# Shaping a minibinder against plastocyanin

Our target was plastocyanin from Sulfitobacter: MLSKFFLRAATTAAALTCIAGSASAETYRIIMLDYTFFPEISFVQPGDVVIFDNASGQSRDIKADDESWEVRDIGAGTEKSLTIVEGMPNKFISVVPSAGDPAADENGNIQVVGTLNFSVQN

We began with this 72-residue minibinder: SLSAEERERAEREFRELRAQALRALLRLKARGSSREKLRRYVEFVERYFEEQFGGRVDLSALRIIREAVLGN

The two are predicted to dock like this:
């Protein structure tokens, strides 16, 4: 009963060109400070590029809260970029070794959180 | 050239982000960051505003951050 239609649908697609819209990507910077991102909230759309600018004194990694993406090995004083795509989660984190800091967890780390906001700006 | 509405939006964004940057840097100062580290961070923040808002808003108010964080 269920199987009769899906085989036919797969074979009828016209192999014509997909026209990808060419939109100007916006570029946004996020500064990585020791214990915060600046801005803390970035308003972005799919196709935008985010540049993570590591102002801290140590190499940093960034990952999505759900681990669906990461940007690794952002050296001190360097930058790396991330292309924004549909379906990315709202939160990303960087785990910062901060042994001896009262805010550090039991492993000596501080989690620094930033936000991608996909809402339309006014 | 920017419309009046676009300029007003840019000015609002500038004020909001300037306040956020000031809070972030004062928090780092309160945690005992050295003056040299704080100066570097102020420079990164000033460059951010120059790149993101240069030509759209008057950036002279950025001195509020430098004066509060570095004492100048």
């Amino acid at each position: 009963m269920l199987s009769k239609f899906f085989l036919r649908a797969a074979t009828t697609a016209a192999a014509l060109t997909c026209i990808a819209g060419s939109a100007s990507a916006e570029t946004y910077r996020i500064i990585m400070l020791d214990y915060t991102f600046f801005p803390e909230i970035s308003f972005v759309q799919p196709g935008d590029v985010v540049i993570f600018d590591n102002a801290s004194g140590q190499s940093r990694d960034i990952k999505a809260d759900d681990e669906s993406w990461e940007v690794r090995d952002i050296g001190a004083g360097t930058e790396k970029s991330l292309t924004i795509v549909e379906g990315m989660p709202n939160k990303f984190i960087s785990v910062v070794p901060s042994a001896g800091d009262p805010a550090a967890d039991e492993n000596g780390n501080i989690q620094v959180v930033g936000t991608l906001n996909f809402s339309v700006q006014n | 050239s920017l419309s009046a509405e676009e300029r007003e939006r840019a000015e609002r964004e500038f004020r909001e982000l300037r306040a956020q940057a000031l809070r972030a840097l004062l928090r780092l100062k309160a945690r005992g960051s050295s003056r040299e580290k704080l100066r570097r961070y102020v420079e990164f923040v000033e460059r951010y505003f120059e790149e993101q808002f240069g030509g759209r808003v008057d950036l002279s108010a950025l001195r509020i951050i430098r004066e509060a964080v570095l004492g100048n």

The site lay across several strands of the target and their adjoining loops. Target Ile31, Leu33, Phe38 and Pro39 formed a hydrophobic patch, bordered by Arg29, Tyr35 and the acids Asp34, Glu40, Asp53 and Asp101. The binder's first helix brought Leu17, Gln20 and Ala21 against target Phe38, while its second laid Tyr41, Phe44, Tyr48 and Phe49 across the patch.

However plausible they sound, all the structures and binding effects here were computed, not measured. Each trial started from the best design so far, which I'll call the reference.

## The second helix and the target's strands

The first trial was F44R, and against the reference it was predicted to make a better binder. Binder Phe44 had rested on target Ile31, Asp53 and Ala55. Arginine kept those neighbours and added a salt bridge to Asp53. The gain may have come from pairing the charges, or from taking a bulky ring away from an acid. We carried F44R forward.

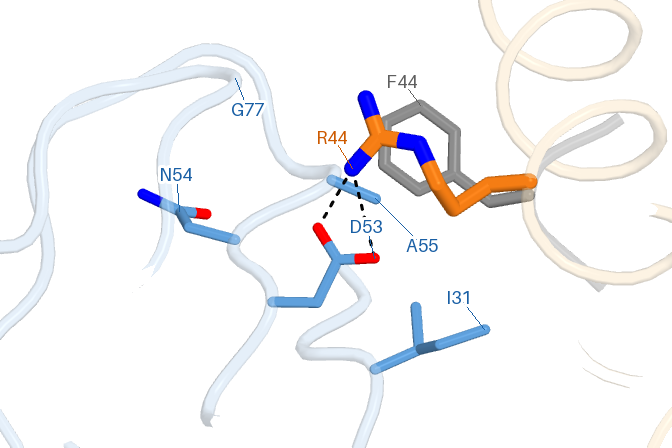
F44R, with the old side chain in gray, the new one in orange, and target residues including Ile31, Asp53 and Ala55 in blue. Each close-up shows one of several predicted models, with close polar atoms joined by dashes; some don't hold up in repeat predictions, and the text doesn't count them.

If we applied E13M+Y41M, binding was expected to go down. Binder Met13 reached target Gln121, where glutamate had had no lasting partner. Binder Met41 stayed on target Leu33 and Ala55, but lost tyrosine's contacts with Ser56 and Asp34, including a hydrogen bond to the acid. That loss may have gone uncompensated in this setting, though the trial could not separate the changes. We kept neither.

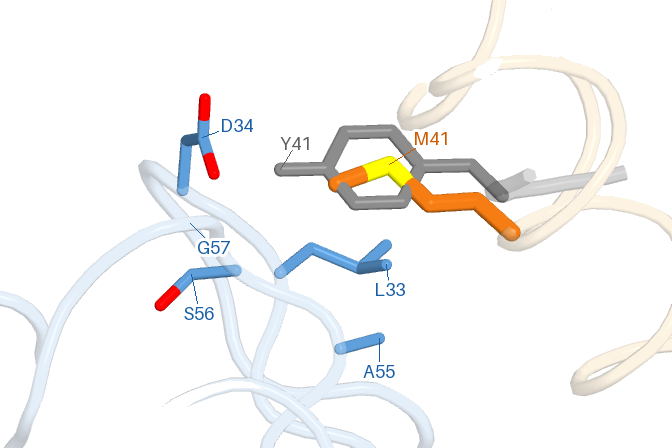
Y41M beside target Leu33, Asp34, Ala55 and Ser56.

In the model, Q52N appeared to leave the binder no better or worse. Binder Gln52 had only grazed target Thr27, and the shorter asparagine made no steady contact, so there was apparently little to lose. The reference stood.

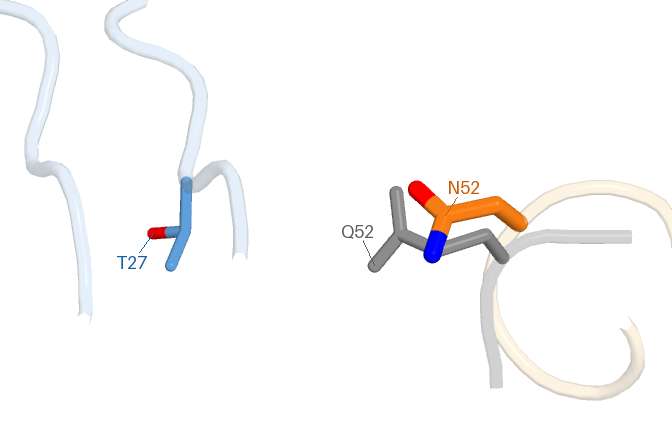
Q52N near target Thr27.

With L28A+Y48W+Q52N, the binder was predicted to rank above the reference. Binder Trp48 kept tyrosine's contacts with target Arg29, Phe38 and Pro39, reached Ile31, and hydrogen-bonded to the backbone of Arg29. Binder Ala28 gave up leucine's contact with target Leu33, and binder Asn52 again had no partner.

Elsewhere, binder Ala24 and Leu25 settled on target Thr36 and Leu33 respectively, binder Tyr41 gained a hydrogen bond to the backbone of target Asp34, and binder Arg9 left target Asn122. Tryptophan's broad ring and NH group plausibly suited this patch, but its contribution was never isolated. All three changes entered the reference.

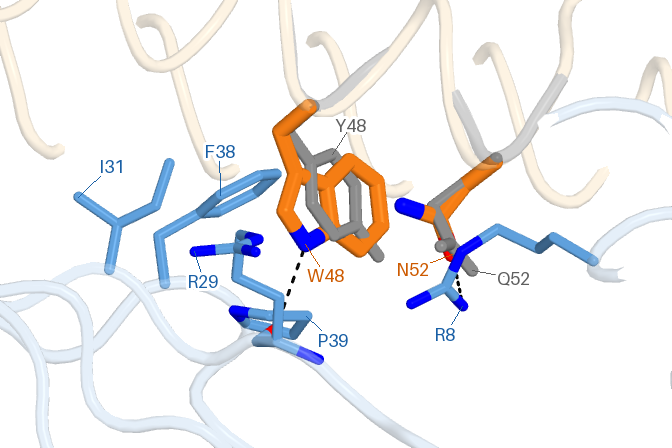
Y48W+Q52N with target Arg29, Ile31, Phe38 and Pro39, the old binder laid onto the new pose.

## Around target Phe38 and Asp34

Between the reference and L17G+K37G+E50R, the better predicted binder was the reference. Binder Leu17 had covered target Phe38 and Pro39, whereas glycine scarcely reached Phe38. Binder Gly37 lost lysine's salt bridge to target Asp34, and position 50 engaged nothing either way. Binder Arg47 now paired with target Asp53, but also approached the like charge of target Arg29. Lost contacts could explain the decline, as could glycine's tendency to loosen helices.

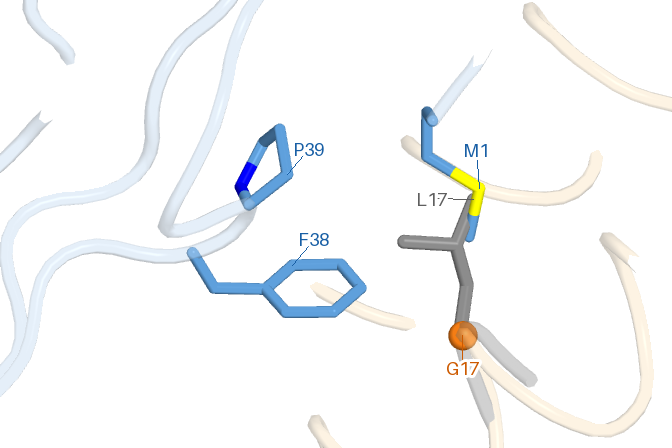
L17G beside target Phe38 and Pro39.

Under Q20L+A24V+Y41K, computed binding was severely impaired. In the reference, binder Gln20 had hydrogen-bonded to the backbone of target Glu40, binder Ala24 had sat on target Thr36, and binder Tyr41 had hydrogen-bonded to target Asp34. The variant could not be placed reliably on the target, so I can't tell you which disturbance mattered. We set it aside.

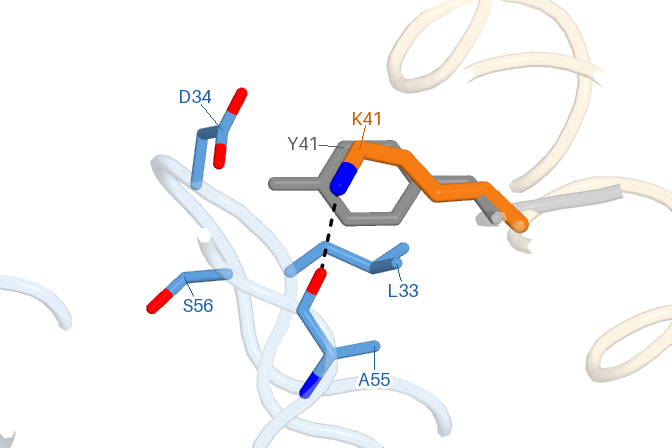
Y41K with target Leu33, Asp34, Ala55 and Ser56.

Against the reference, R44V+G54E was predicted to leave binding unchanged. Binder Val44 lay against target Ile31 and Ala55 without the salt bridge to Asp53, and binder Arg40 lost a hydrogen bond to the backbone of target Ala55. Binder position 54, in a loop, stayed out of contact. The salt bridge thus seemed dispensable, perhaps because compact hydrophobic packing could stand in for it. We kept the reference.

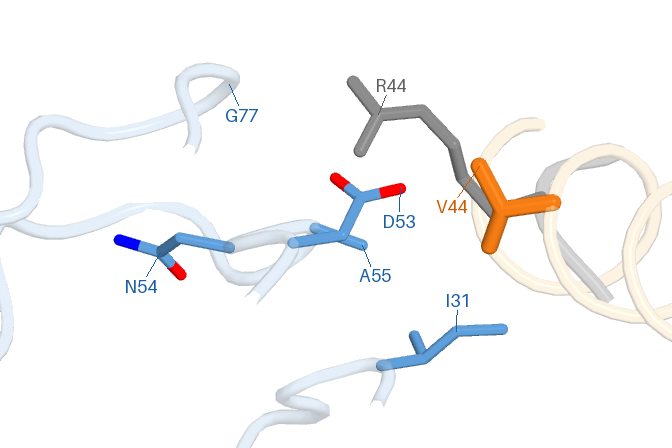
R44V beside target Ile31, Asp53 and Ala55.

If we made A4P, binding was expected to stay flat. Neither residue engaged the target from this spot at the start of the binder's first helix, where proline is often tolerated. It was not retained.

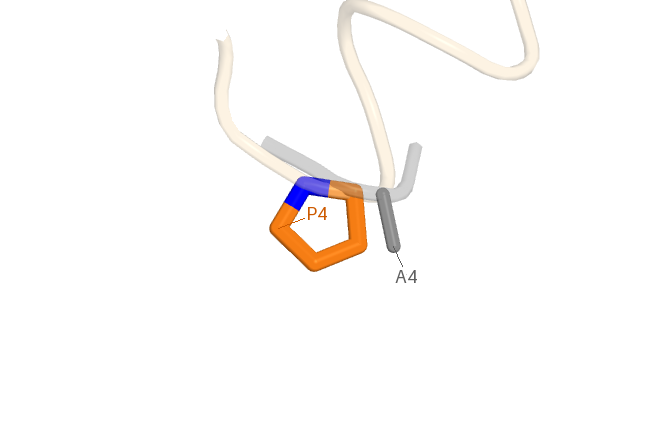
A4P, with no target residue close enough to draw.

In the model, L17M+Q20N appeared to make the binder worse. Binder Met17 covered target Phe38 and Pro39 as leucine had. Binder Asn20, however, only brushed target Phe38, and lost both the packing against Glu40 and the hydrogen bond to its backbone. I would suspect asparagine's shorter reach, although the methionine may have contributed. Both changes were dropped.

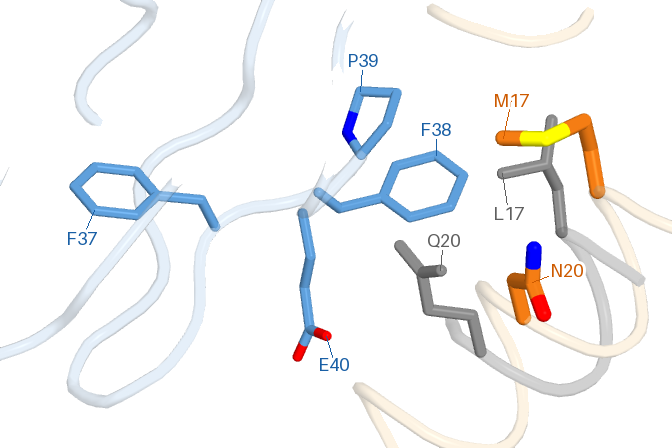
L17M+Q20N beside target Phe38, Pro39 and Glu40.

With L25M, the prediction put the binder alongside the reference. Its contact with target Leu33 became marginal, binder Leu17 left target Pro39, and binder Val45 met target Phe38. These small shifts may have cancelled out, and the leucine stayed.

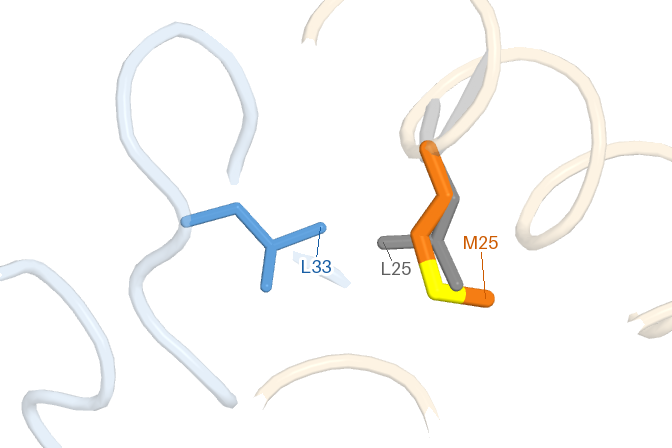
L25M near target Leu33.

## The loops at target Asp34 and Ser56

Between the reference and K37V+Y41M, the better predicted binder was the variant. Binder Val37 traded lysine's salt bridge with target Asp34 for packing against Ser56 and Gly57. Binder Met41 lacked tyrosine's hydrogen bonds but lay against target Leu33, Asp34 and Ala55. The pose shifted, bringing binder Arg40 against target Ala55 and Gly77, with a hydrogen bond to the backbone of Ser56, while binder Leu17 left target Pro39.

You'll remember that Y41M had belonged to a losing pair. Here it had a different partner and background, and perhaps the smaller side chains together let the helix settle toward the target's Ser56 loop. We carried both changes forward.

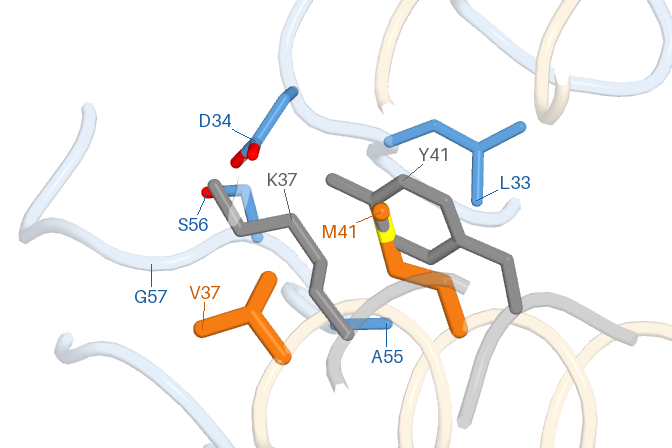
K37V+Y41M beside target Leu33, Asp34, Ala55, Ser56 and Gly57.

Under M41L, modelled binding was greatly impaired. Binder Leu41 still touched target Leu33 and Ala55, but no longer Asp34. Binder Val37 also came away from target Ser56 and Gly57, and binder Arg40 lost its hydrogen bond to the backbone of target Ala55. Both side chains are hydrophobic, so shape was the likely issue: branched leucine may not have fitted where flexible methionine had. Methionine stayed.

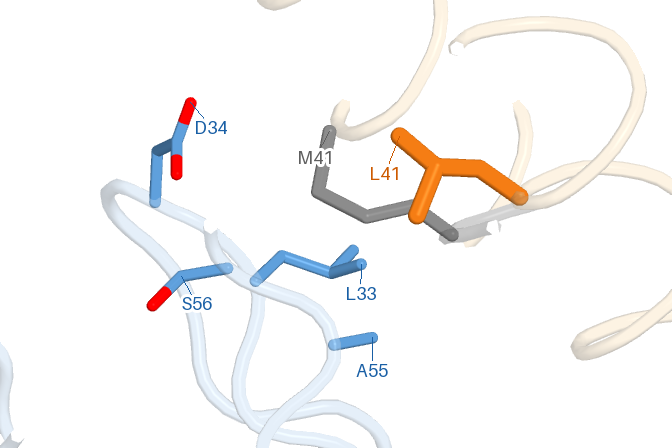
M41L beside target Leu33, Asp34 and Ala55.

## The aromatic patch and its polar border

Against the reference, A24N+R27K was predicted to give an equivalent binder. Binder Asn24 kept target Thr36, added Leu33, and hydrogen-bonded to the backbone of Phe37. Binder Lys27 stayed on target Tyr35, but lost arginine's hydrogen bond to that backbone and its salt bridge to Asp101. Gain and loss may have balanced, and we took neither change.

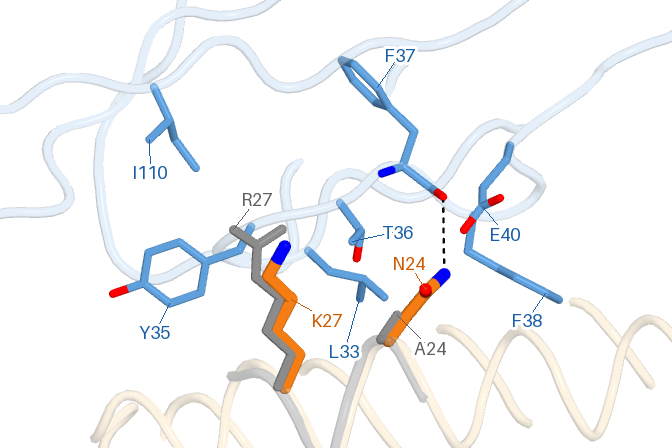
A24N+R27K among target Leu33, Tyr35, Thr36 and Phe37.

If we applied S1L+Q20L+R44Y, binding was expected to fall sharply. No trustworthy pose emerged, so there were no new contacts to interpret. The changes removed the side chains that had bonded to target Asp53 and the backbones of Glu40 and Gly77. Q20L had now appeared in two large declines, but never alone, so we could not assign it the blame. The reference held.

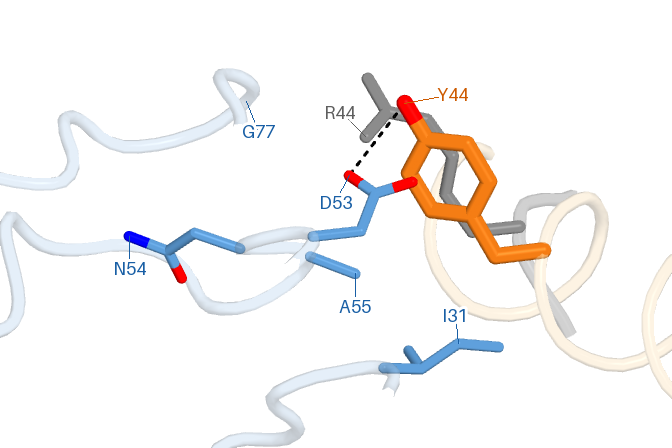
R44Y with target Ile31, Asp53, Ala55 and Gly77.

In the model, Q20F appeared to bind neither better nor worse. Binder Phe20 lost the hydrogen bond to the backbone of target Glu40, yet still lay against Phe38 and Glu40 and also reached Thr36. Broader packing could apparently replace that bond. We stayed with glutamine.

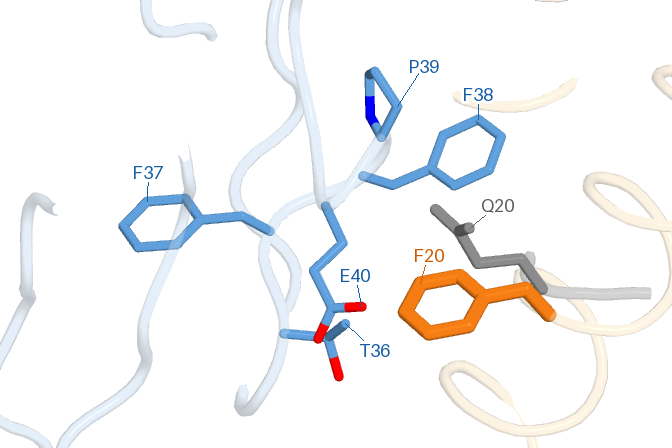
Q20F beside target Thr36, Phe38 and Glu40.

With R40W+W48N, the binder was predicted to rank far below the reference. Binder Arg40 had bonded to the backbone of target Ala55 and Ser56, and binder Trp48 had spanned target Arg29, Ile31, Phe38 and Pro39. A small polar residue would probably cover that patch poorly, but the variant's placement was uncertain and either change could have been responsible. Both were discarded.

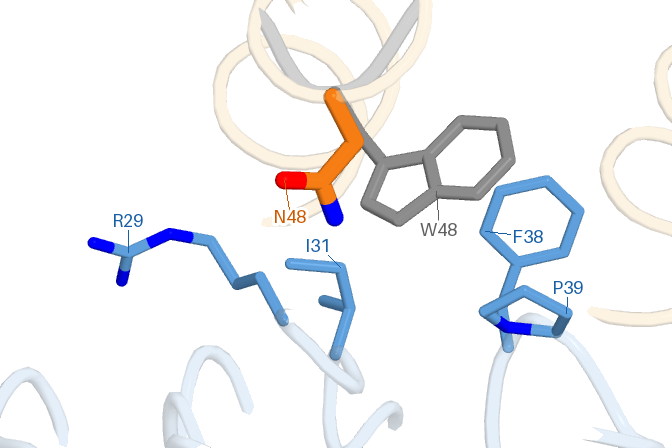
W48N with target Arg29, Ile31, Phe38 and Pro39, the variant laid onto the earlier design's pose.

## The periphery and the loop at target Asp101

Between the reference and L2Y, neither was predicted to bind better. Binder position 2, in the opening loop, had no steady contact with either side chain, and leucine remained.

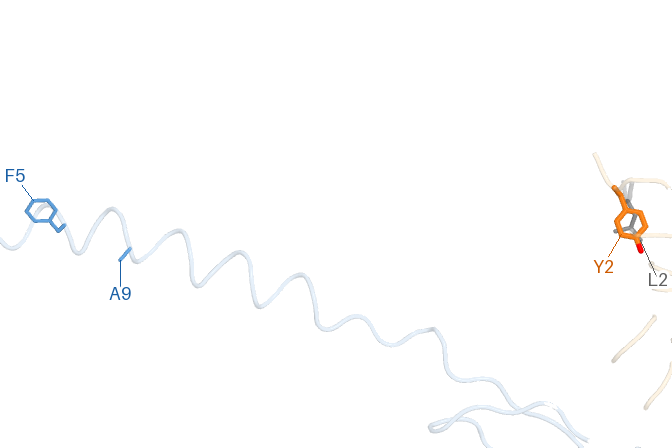
L2Y with target Phe5 and Ala9.

Under R31Y, computed binding was preserved. Binder Arg31 had touched target Tyr35 and Asp101 and hydrogen-bonded to Ser98 and Ala99. Tyrosine kept only the Tyr35 contact, and binder Arg27 lost its hydrogen bond to that target residue's backbone. The contacts did not explain why these losses cost so little. We kept arginine.

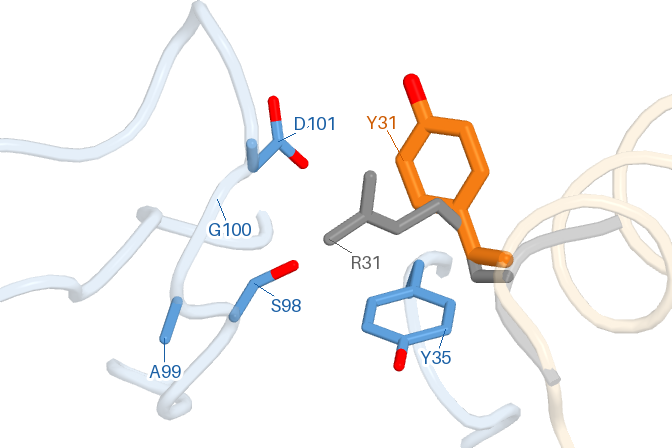
R31Y beside target Tyr35, Ser98, Ala99 and Asp101.

Against the reference, L2I was predicted to leave binding as it was. Like leucine, binder Ile2 found no lasting partner on the target, and it was not adopted.

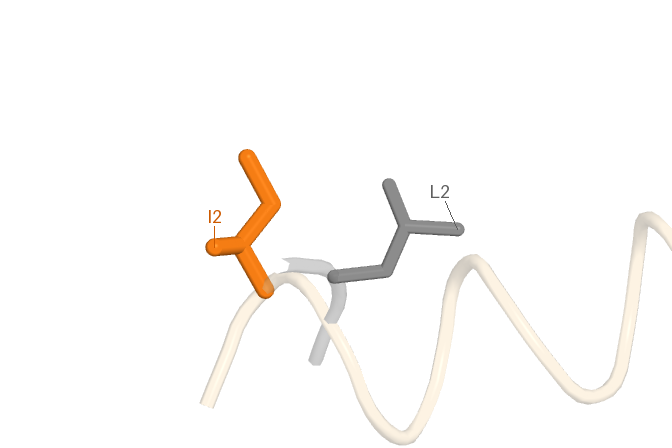
L2I, with the old binder laid onto the new pose and no target residue close enough to draw.

## The whole interface

The best design combined L28A+K37V+Y41M+F44R+Y48W+Q52N. It was predicted to bind far better than the starting design, with a confidently modelled interface.

Its sequence was: SLSAEERERAEREFRELRAQALRALLRAKARGSSREVLRRMVERVERWFEENFGGRVDLSALRIIREAVLGN

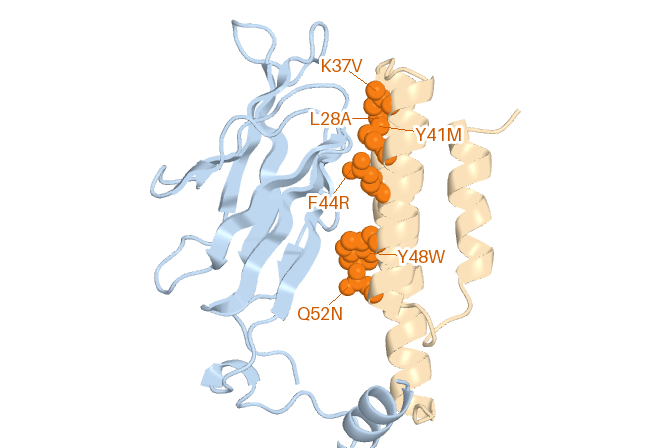
The final complex, with the target in pale blue, the binder in pale orange, and side chains that differ from the start as orange spheres.

So what did this target want? On the binder's second helix, the predictions favored a broad aromatic at position 48, with tryptophan covering target Ile31, Phe38 and Pro39 and bonding to the backbone of Arg29. They favored flexible methionine at binder position 41 together with valine at 37, an arrangement that set binder Arg40 against the target's Ser56 loop. At binder position 44, facing target Asp53, arginine beat phenylalanine, though a variant carrying valine did about as well.

On the first helix, they favored keeping binder Leu17 on target Phe38, with glutamine or phenylalanine at position 20 to reach target Phe38 and Glu40. Binder positions 25 and 31, and 24 and 27 together, tolerated some substitution, while changes at 2 and 4 gained nothing.

The clearest thing to avoid was leucine at binder position 41. With less certainty, because they came in combinations, the predictions also disfavored glycine at binder positions 17 and 37, asparagine or leucine at 20, lysine at 41, tyrosine at 44, and giving up Arg40 and Trp48 together.